# Substitutions in a minibinder against a Mu transposase domain-containing protein

The starting design is a 73-residue, three-helix minibinder that lays its second and third helices against a Mu transposase domain-containing protein from Bacillaceae. All structures and binding outcomes here are computed, not measured in a laboratory.

Target, possibly a single domain: MGERFLQEKQQLLPIIGTHPCARKVRASVNSLSLVNFETNAYSVPTRYAGRKDAQINAYVNHIEINIDGNCVAKHERSYEKLQEIFEVDHYLDELERKPRSIQHARPVRRANLPPSYQEFYKRSLSKYGHGKEFIKLLKLHREFTMETVERAVASCVKEQLYTADSVRHYLYLMTQPEATKPAPIKYEMEQSVTVKAPTFSPYDQLLQKGRYIH

Starting binder: SSEIRSAMRAARAALRRTKNPSIRRILIIMLRILRVYEREARAGKRPPRRRAANRRRFFPFFSLFISFFAHNN

Predicted structure:
């Protein structure tokens, strides 16, 4: 199957569109769950920390990181130098699998944690004995804006519902006649940037500190 | 900015109190990310579009996480 098979495949080269250029490089996963590629570091799920058998497939605009033949992470490829590129879910997934690690966490009252999130956490922990639903709630911010999730959580708390599935249900109800979800969190963050449509009247500038801060 | 520095102080304080390896790993990662944000803010330079978008997306999450684990024992 070796050299002769490869030669026969090359002779049969069909010209079918463009082929992505993928370069393959071996890598190790360090204790922070990062693999190094061309001076940059990219995260993988934390269960792979310490593995020495990772393979990076580098394409023009993205990389794939494989362990045991499975793609365990996918990142936009950075051509900057000395950057560390993290996917937060790689670290949250471990906490979700080990919800007792947050079982005794106590949110700080002034921590800009919305009151509804604090209530959701306390009630879900009391009812289910673990922090898993709160971790799942945090992961919803990948798909929806902070404002939208906060509103859905407030609705759930009002109805004494303390599961992430209940929050997701309200999120879908809140998306009006739109049959599909909005774009991922990246789109909403960019939309937040464009929401600089406040016309600051001179009076609004004086009241701006009334929204207050902190 | 002062928000970034405040988050960094809180994360360092949480690290001093937290023994759980998974939580410590996340706090260390957050500190590394926050340090990049702080350096860019001090330099007055506009970050790359990807990093700026990630900062706006994840900074509220960092604040929530740090607050949540300030007393995790």
């Amino acid at each position: 199957m070796g050299e002769r098979f490869l030669q026969e495949k090359q002779q049969l080269l069909p010209i079918i569109g463009t082929h992505p250029c993928a370069r393959k490089v071996r890598a190790s996963v360090n204790s922070l769950s990062l693999v190094n590629f061309e001076t940059n570091a990219y995260s993988v799920p934390t269960r792979y920390a310490g593995r020495k058998d990772a393979q990076i497939n580098a394409y023009v605009n993205h990389i794939e990181i494989n362990i045991d033949g499975n793609c365990v992470a996918k990142h936009e490829r950075s051509y900057e130098k000395l950057q560390e590129i993290f996917e937060v879910d790689h670290y949250l997934d471990e906490l979700e699998r080990k919800p007792r690690s947050i079982q005794h966490a106590r949110p700080v009252r002034r921590a800009n944690l919305p009151p509804s999130y604090q209530e959701f956490y306390k009630r879900s922990l009391s009812k289910y004995g673990h922090g898993k639903e709160f971790i799942k709630l945090l992961k919803l911010h990948r798909e929806f804006t902070m404002e939208t999730v906060e509103r859905a959580v407030a609705s759930c708390v009002k109805e004494q519902l303390y599961t992430a599935d209940s929050v997701r249900h309200y999120l879908y109800l809140m998306t009006q006649p739109e049959a599909t979800k909005p774009a991922p969190i990246k789109y909403e963050m960019e939309q937040s940037v464009t929401v600089k449509a406040p016309t600051f009247s001179p009076y609004d500038q004086l009241l701006q500190k009334g929204r207050y801060i902190h | 900015s002062s928000e970034i520095r405040s988050a960094m102080r809180a994360a360092r304080a949480a690290l001093r109190r937290t023994k759980n390896p998974s939580i410590r790993r996340i706090l260390i990662i957050m500190l590394r990310i926050l340090r990049v944000y702080e350096r860019e803010a001090r330099a007055g330079k506009r970050p790359p579009r990807r990093r700026a978008a990630n900062r706006r997306r994840f900074f509220p999450f960092f604040s929530l996480f740090i607050s949540f684990f300030a007393h995790n024992n």

The binder's second helix rests on target Leu32, Phe86, Tyr91 and Leu95, flanked by salt bridges, while its third presents phenylalanines to a largely hydrophobic surface. Each variant carries substitutions in the binder and is compared with the template, the best design so far.

## Ser22Ala/Arg51Glu

Problem: Ser22 hydrogen-bonds to target Glu94, and Arg51 pairs with target Glu80. What does replacing both do?

Solution: The modelled interaction holds steady, and the template stays. The binder shifts and both bonds disappear, suggesting that neither is essential.

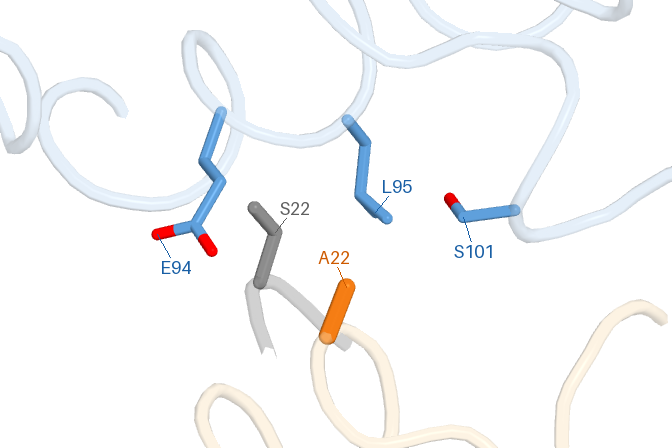
Ser22Ala near target Glu94 and Ser101, with the old side chain gray, the new orange and target residues blue. Dashes in these pictures mark polar contacts in a single prediction; a bond that most other predictions lack is treated as absent in the text.

## Ile33Thr/Ser67Gly/Asn72Gln

Problem: Ile33 rests on target Phe86, Ser67 grazes target Val108 and Ala111, and Asn72 meets target Ala105. How does this variant fare?

Solution: The modelled interface is comparable, so nothing is kept. In a shifted pose, Thr33 and Gly67 make only faint contact, while Gln72 still reaches target Ala105.

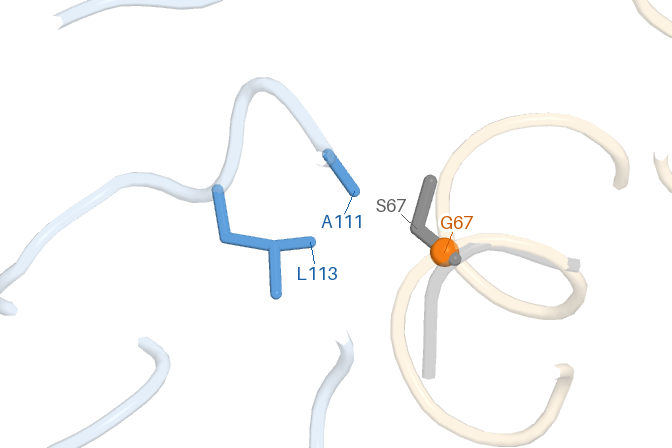
Ser67Gly near target Ala111 and Leu113.

## Asn20Tyr/Pro48Phe

Problem: Asn20 brushes target Ser101, and Pro48 target Glu80. What do aromatic rings do in these loops?

Solution: The modelled interaction hardly changes, and the template remains. The binder moves, but both rings only skim the target, probably burying little surface.

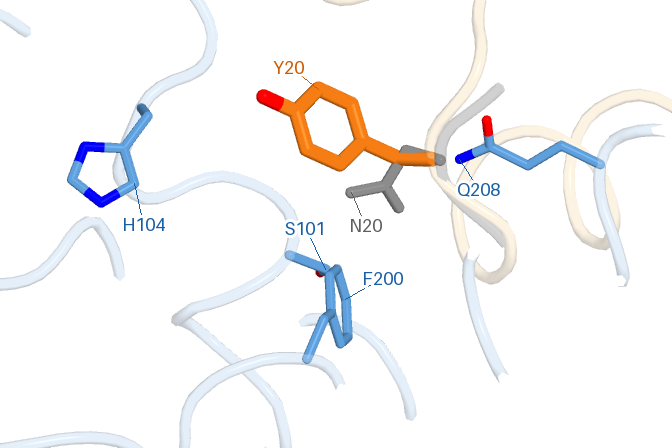
Asn20Tyr near target Ser101 and His104.

## Ile26Lys/Arg51His

Problem: Ile26 lies against target Tyr91 and Leu95, and Arg51 pairs with target Glu80. What follows from lysine and histidine?

Solution: The modelled interaction gets far weaker, and the variant, which cannot be placed reliably, is dropped. Since position 51 tolerates glutamate, the likelier cause is lysine's charge in a hydrophobic site.

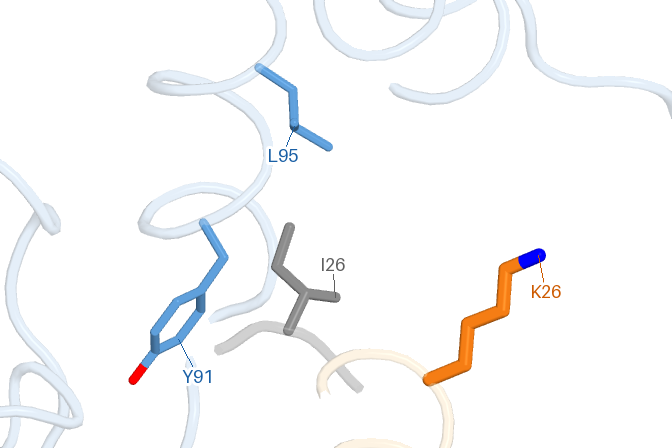
Ile26Lys overlaid on the template's pose, with target Tyr91 and Leu95.

## Ile29Met/Arg32His/Ile33Asp

Problem: Ile29 contacts target Leu32, Phe86 and Tyr91, Arg32 pairs with target Glu84, and Ile33 touches target Phe86. What happens when all three change?

Solution: The modelled interface deteriorates sharply, so the template stands. No dependable pose emerges. Aspartate beside a hydrophobic patch and a lost salt bridge are plausible causes, but the substitutions cannot be separated.

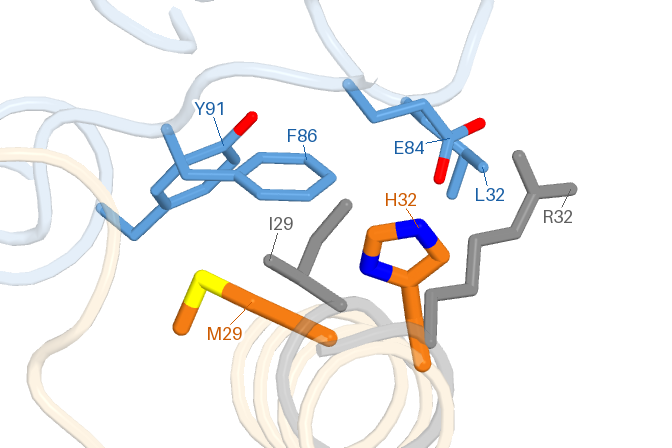
Arg32His and Ile29Met overlaid on the template's pose, with target Leu32, Glu84, Phe86 and Tyr91.

## Ile23Thr/Ile26Ser/Arg51Asn

Problem: Ile23 grazes target Leu95 and Ser101, Ile26 covers target Tyr91 and Leu95, and Arg51 pairs with target Glu80. How do smaller polar residues fare?

Solution: A much weaker modelled interaction rules this variant out, and its placement is uncertain. As with lysine, polarity at position 26 is a likely cause, though Thr23 may contribute.

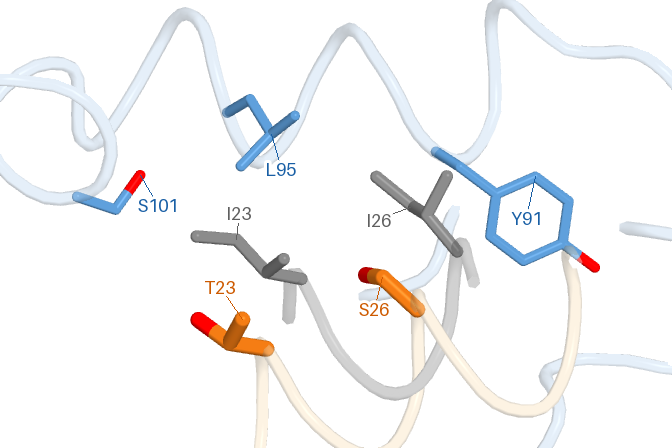
Ile26Ser and Ile23Thr overlaid on the template's pose, with target Tyr91, Leu95 and Ser101.

## Arg49Ile/Arg50Lys/Phe68Ile

Problem: Arg49 has no lasting partner, Arg50 skims target Glu76 and Ile85, and Phe68 sits among target Ala105, Pro107, Tyr121 and Phe134. What is the combined effect?

Solution: The modelled interaction is about level, leaving the template in place. The pose adjusts and Ile68 meets target Pro107, Phe134 and Leu138, so an aliphatic side chain apparently serves here too.

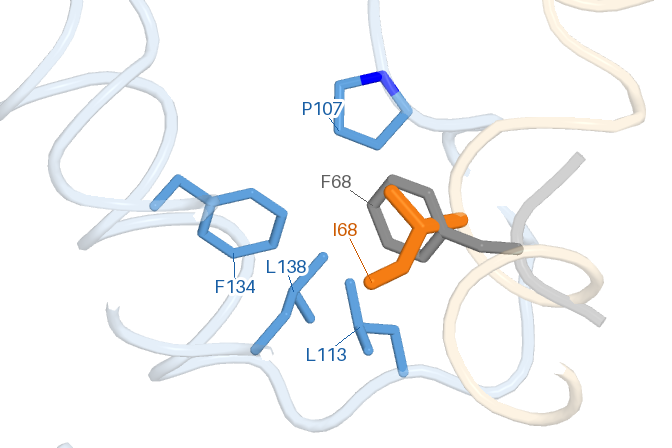
Phe68Ile with target Pro107, Phe134 and Leu138.

## Glu3Leu/Phe65Asn

Problem: Glu3 makes no stable contact, while Phe65 leans on target Leu95. What does exchanging them do?

Solution: The modelled interaction gets weaker, and the variant is set aside without a trustworthy pose. Losing hydrophobic bulk at position 65 is the more probable reason.

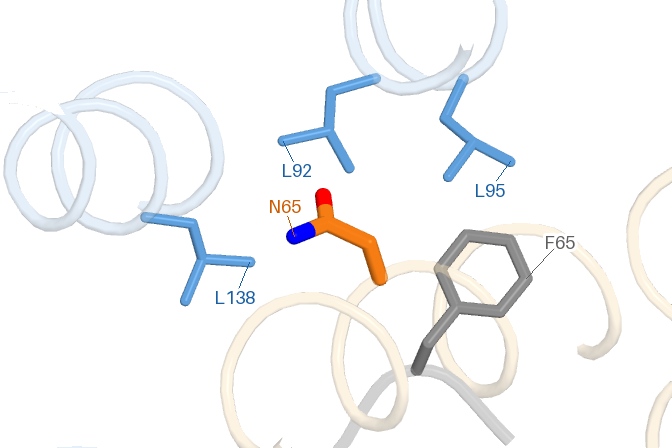
Phe65Asn with target Leu92, Leu95 and Leu138.

## Pro48His/Asn72Phe

Problem: Pro48 brushes target Glu80, and Asn72 touches target Ala105. Do larger side chains matter here?

Solution: The modelled interface is no better or worse, so the template stays. Phe72 contacts target Ile102, Ala105 and Pro107, but the shifted binder loses packing against target Leu32 and Leu95, perhaps cancelling the gain.

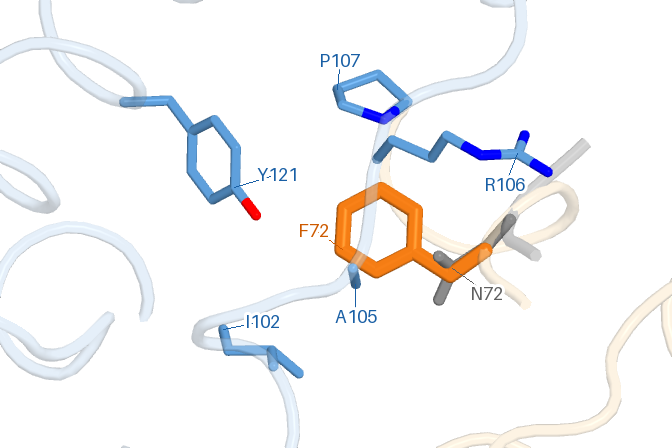
Asn72Phe with target Ile102, Ala105 and Pro107.

## Asn20Asp/Ile29Val

Problem: Asn20 grazes target Ser101, and Ile29 contacts target Leu32, Phe86 and Tyr91. What comes of adding a charge and trimming a side chain?

Solution: The modelled interaction gets stronger, and this variant becomes the template. Asp20 hydrogen-bonds to target Ser101, Val29 retains target Phe86 and Tyr91, and binder Arg57 gains a hydrogen bond to the backbone of target Arg142. A carboxylate is a good partner for a hydroxyl, which may help, though neither substitution is tested alone.

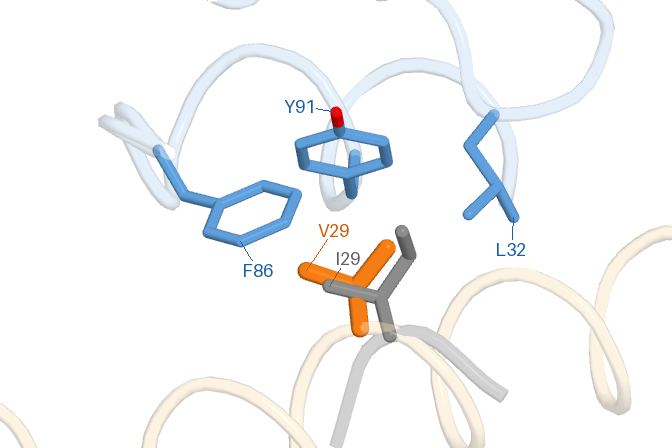
Ile29Val with target Leu32, Phe86 and Tyr91.

## Arg57Tyr/Ala70Pro

Problem: Arg57 bonds to the backbone of target Arg142 despite their like charges, and Ala70 has no regular partner. How do tyrosine and proline compare?

Solution: The modelled interaction is much the same, and neither is retained. Tyr57 hydrogen-bonds to target Asp89 and reaches target Val88, Leu92 and Leu138. Binder Ile26 and Phe58 lose contacts as the pose moves, possibly offsetting this.

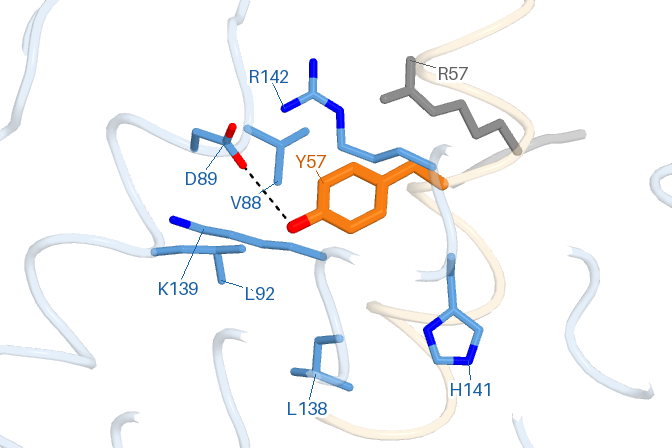
Arg57Tyr with target Val88, Asp89, Leu138 and Arg142.

## Arg17Glu/Ser63Arg/Ile66Leu

Problem: None of these binder residues consistently touches the target. Does changing them register?

Solution: The modelled interface fares about equally, and the template is kept. Although the pose shifts, the new residues also lack partners, which probably explains the result.

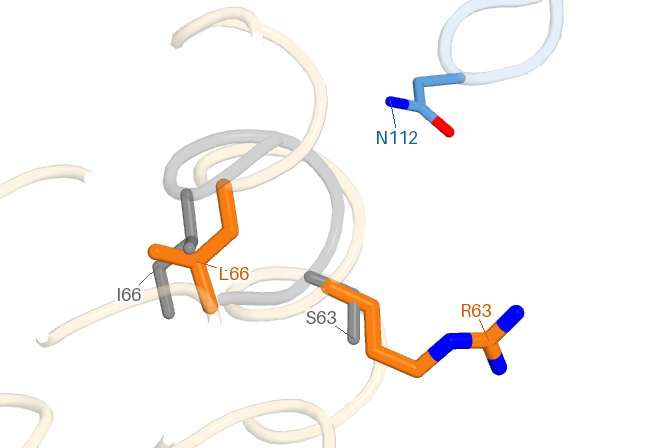
Ser63Arg and Ile66Leu with target Asn112.

## Ile26Val/Val36Gln/Arg49Pro

Problem: Ile26 rests on target Tyr91 and Leu95, while Val36 and Arg49 make no lasting contact. What does this combination do?

Solution: The modelled interface improves, and all three substitutions carry forward. Unlike lysine or serine, Val26 is hydrophobic, and it keeps both partners. Gln36 hydrogen-bonds to the backbone of target Glu84, a plausible but unisolated source of the gain.

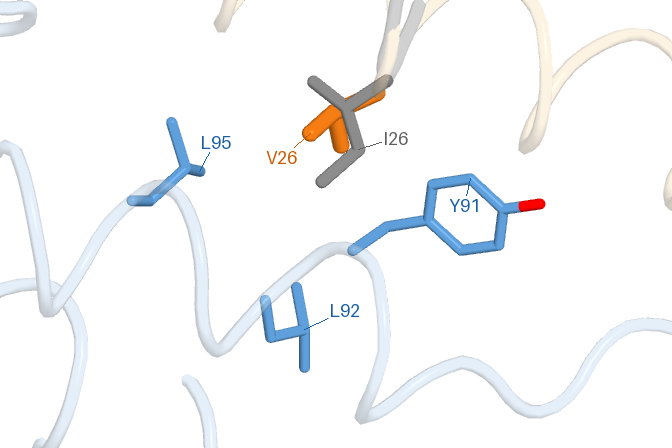
Ile26Val with target Tyr91, Leu92 and Leu95.

## Ala10Gly/Asn72Gln

Problem: In this template, neither Ala10 nor Asn72 holds a target contact. What do glycine and glutamine bring?

Solution: A stronger modelled interaction makes this the new template. Gly10 has no partner and Gln72 merely brushes target Asn112, so their contacts do not explain it. The benefit may be indirect: binder Arg17 now bonds to the backbone of target Arg106, and binder Asp20 and Ile23 reach target Ala105.

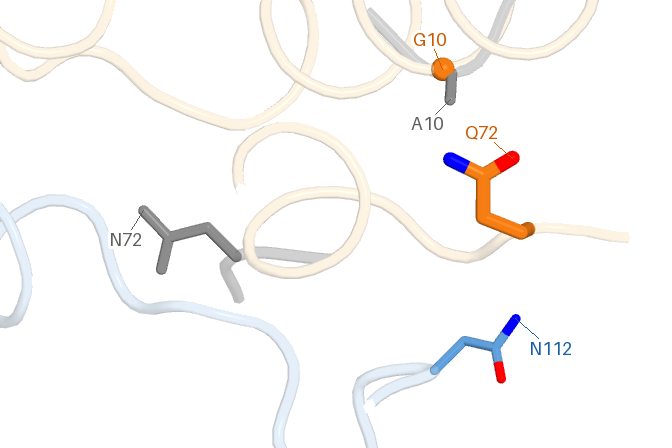
Asn72Gln and Ala10Gly with target Asn112.

## Arg17Glu/Ile23Thr

Problem: Arg17 engages target Arg106 and Val108, and Ile23 nestles against target Ser101, Ile102 and Ala105. What happens on replacing them?

Solution: The modelled interface deteriorates, and the variant is discarded. Glu17 loses contact, while Thr23 trades its packing for a hydrogen bond to target Ser101. Either loss could be responsible.

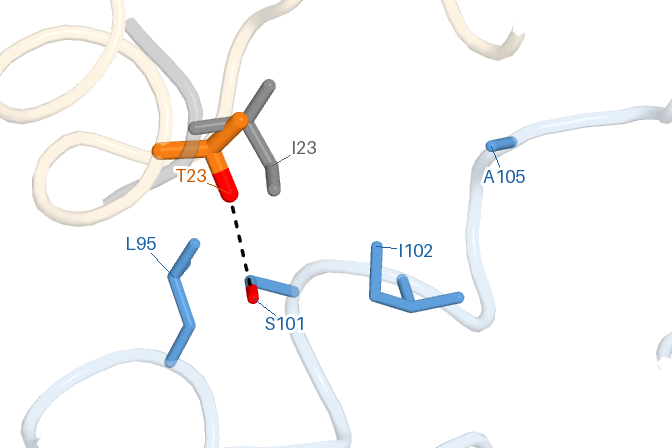
Ile23Thr with target Ser101, Ile102 and Ala105.

## Ile23Thr/Asn73Gln

Problem: Ile23 has those same partners, and terminal Asn73 has none. How does threonine fare with binder Arg17 retained?

Solution: The modelled interaction again gets weaker, so the template stays. Thr23 bonds to target Ser101, but binder Arg17 and Asp20 lose their respective contacts with target Arg106 and Ala105. Shared by both variants, Ile23Thr is the likely cause, suggesting that packing matters more here than a hydrogen bond.

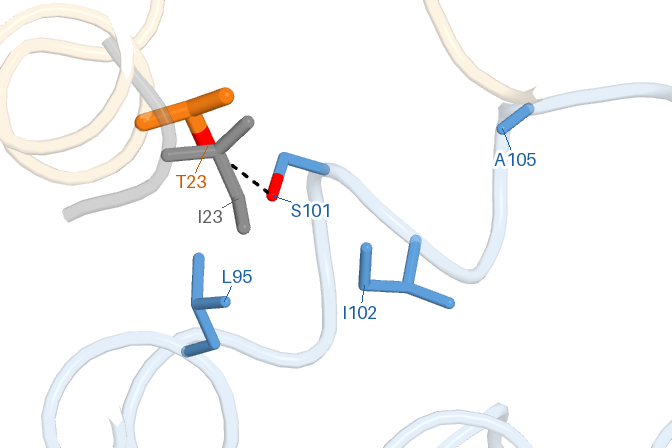
Ile23Thr with target Leu95, Ser101, Ile102 and Ala105.

## Arg17Phe/Val29Leu/Phe61Met

Problem: Arg17, in the first helix, bonds to the backbone of target Arg106 and touches target Val108. Val29, in the second, rests on target Phe86 and Tyr91, and Phe61, in the third, lies against target Leu92, Leu138 and Lys139. What does one substitution in each helix do?

Solution: The modelled interaction gets far weaker, and the template is kept. The variant cannot be positioned with confidence, so its contacts are unknown. Phenylalanine's ring cannot donate arginine's hydrogen bond, and flexible methionine may fill the site of Phe61 less well. Leucine may also fit poorly at position 29, though probably through shape, since the starting design accommodates the equally large isoleucine. No single substitution can be blamed.

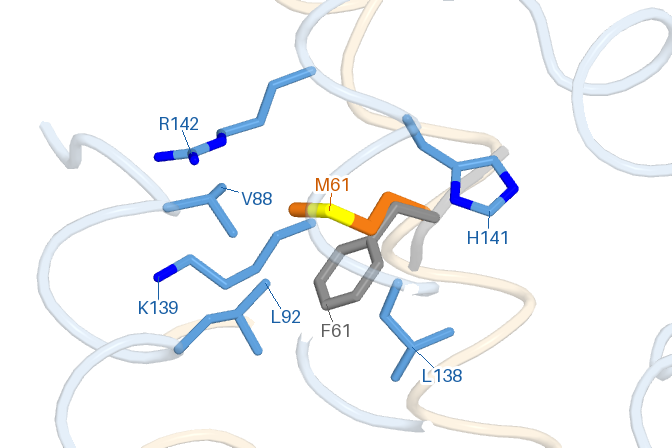
Phe61Met with target Val88, Leu92, Leu138 and Lys139.

## What the target wants

The best design carries Ala10Gly/Asn20Asp/Ile26Val/Ile29Val/Val36Gln/Arg49Pro/Asn72Gln. Its modelled interaction is far stronger than the starting design's, and its interface is predicted with confidence.

Final binder: SSEIRSAMRGARAALRRTKDPSIRRVLIVMLRILRQYEREARAGKRPPPRRAANRRRFFPFFSLFISFFAHQN

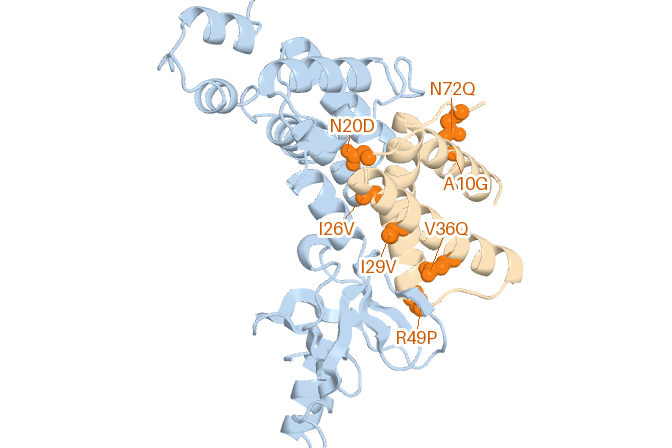
The final complex, with the target pale blue, the binder pale orange and substituted side chains as orange spheres.

The predictions favor a hydrophobic center, with binder Val26, Val29 and Ile33 over target Phe86, Tyr91 and Leu95, and binder Ile23 against target Ile102 and Ala105. The binder's third helix extends this surface through Phe61, Leu64, Phe65, Phe68 and Phe69, with isoleucine tolerated at position 68 in the starting design.

Around the rim, they favor matched polar groups: binder Asp20 with target Ser101, binder Arg25 with target Glu94, binder Arg32 and Gln36 with target Glu84, and binder Arg17 with the backbone of target Arg106. Extra aromatic rings bring no clear predicted gain. Although the evidence comes from combined substitutions, it argues against polar residues at binder positions 23, 26 and 65, and against replacing several central contacts at once.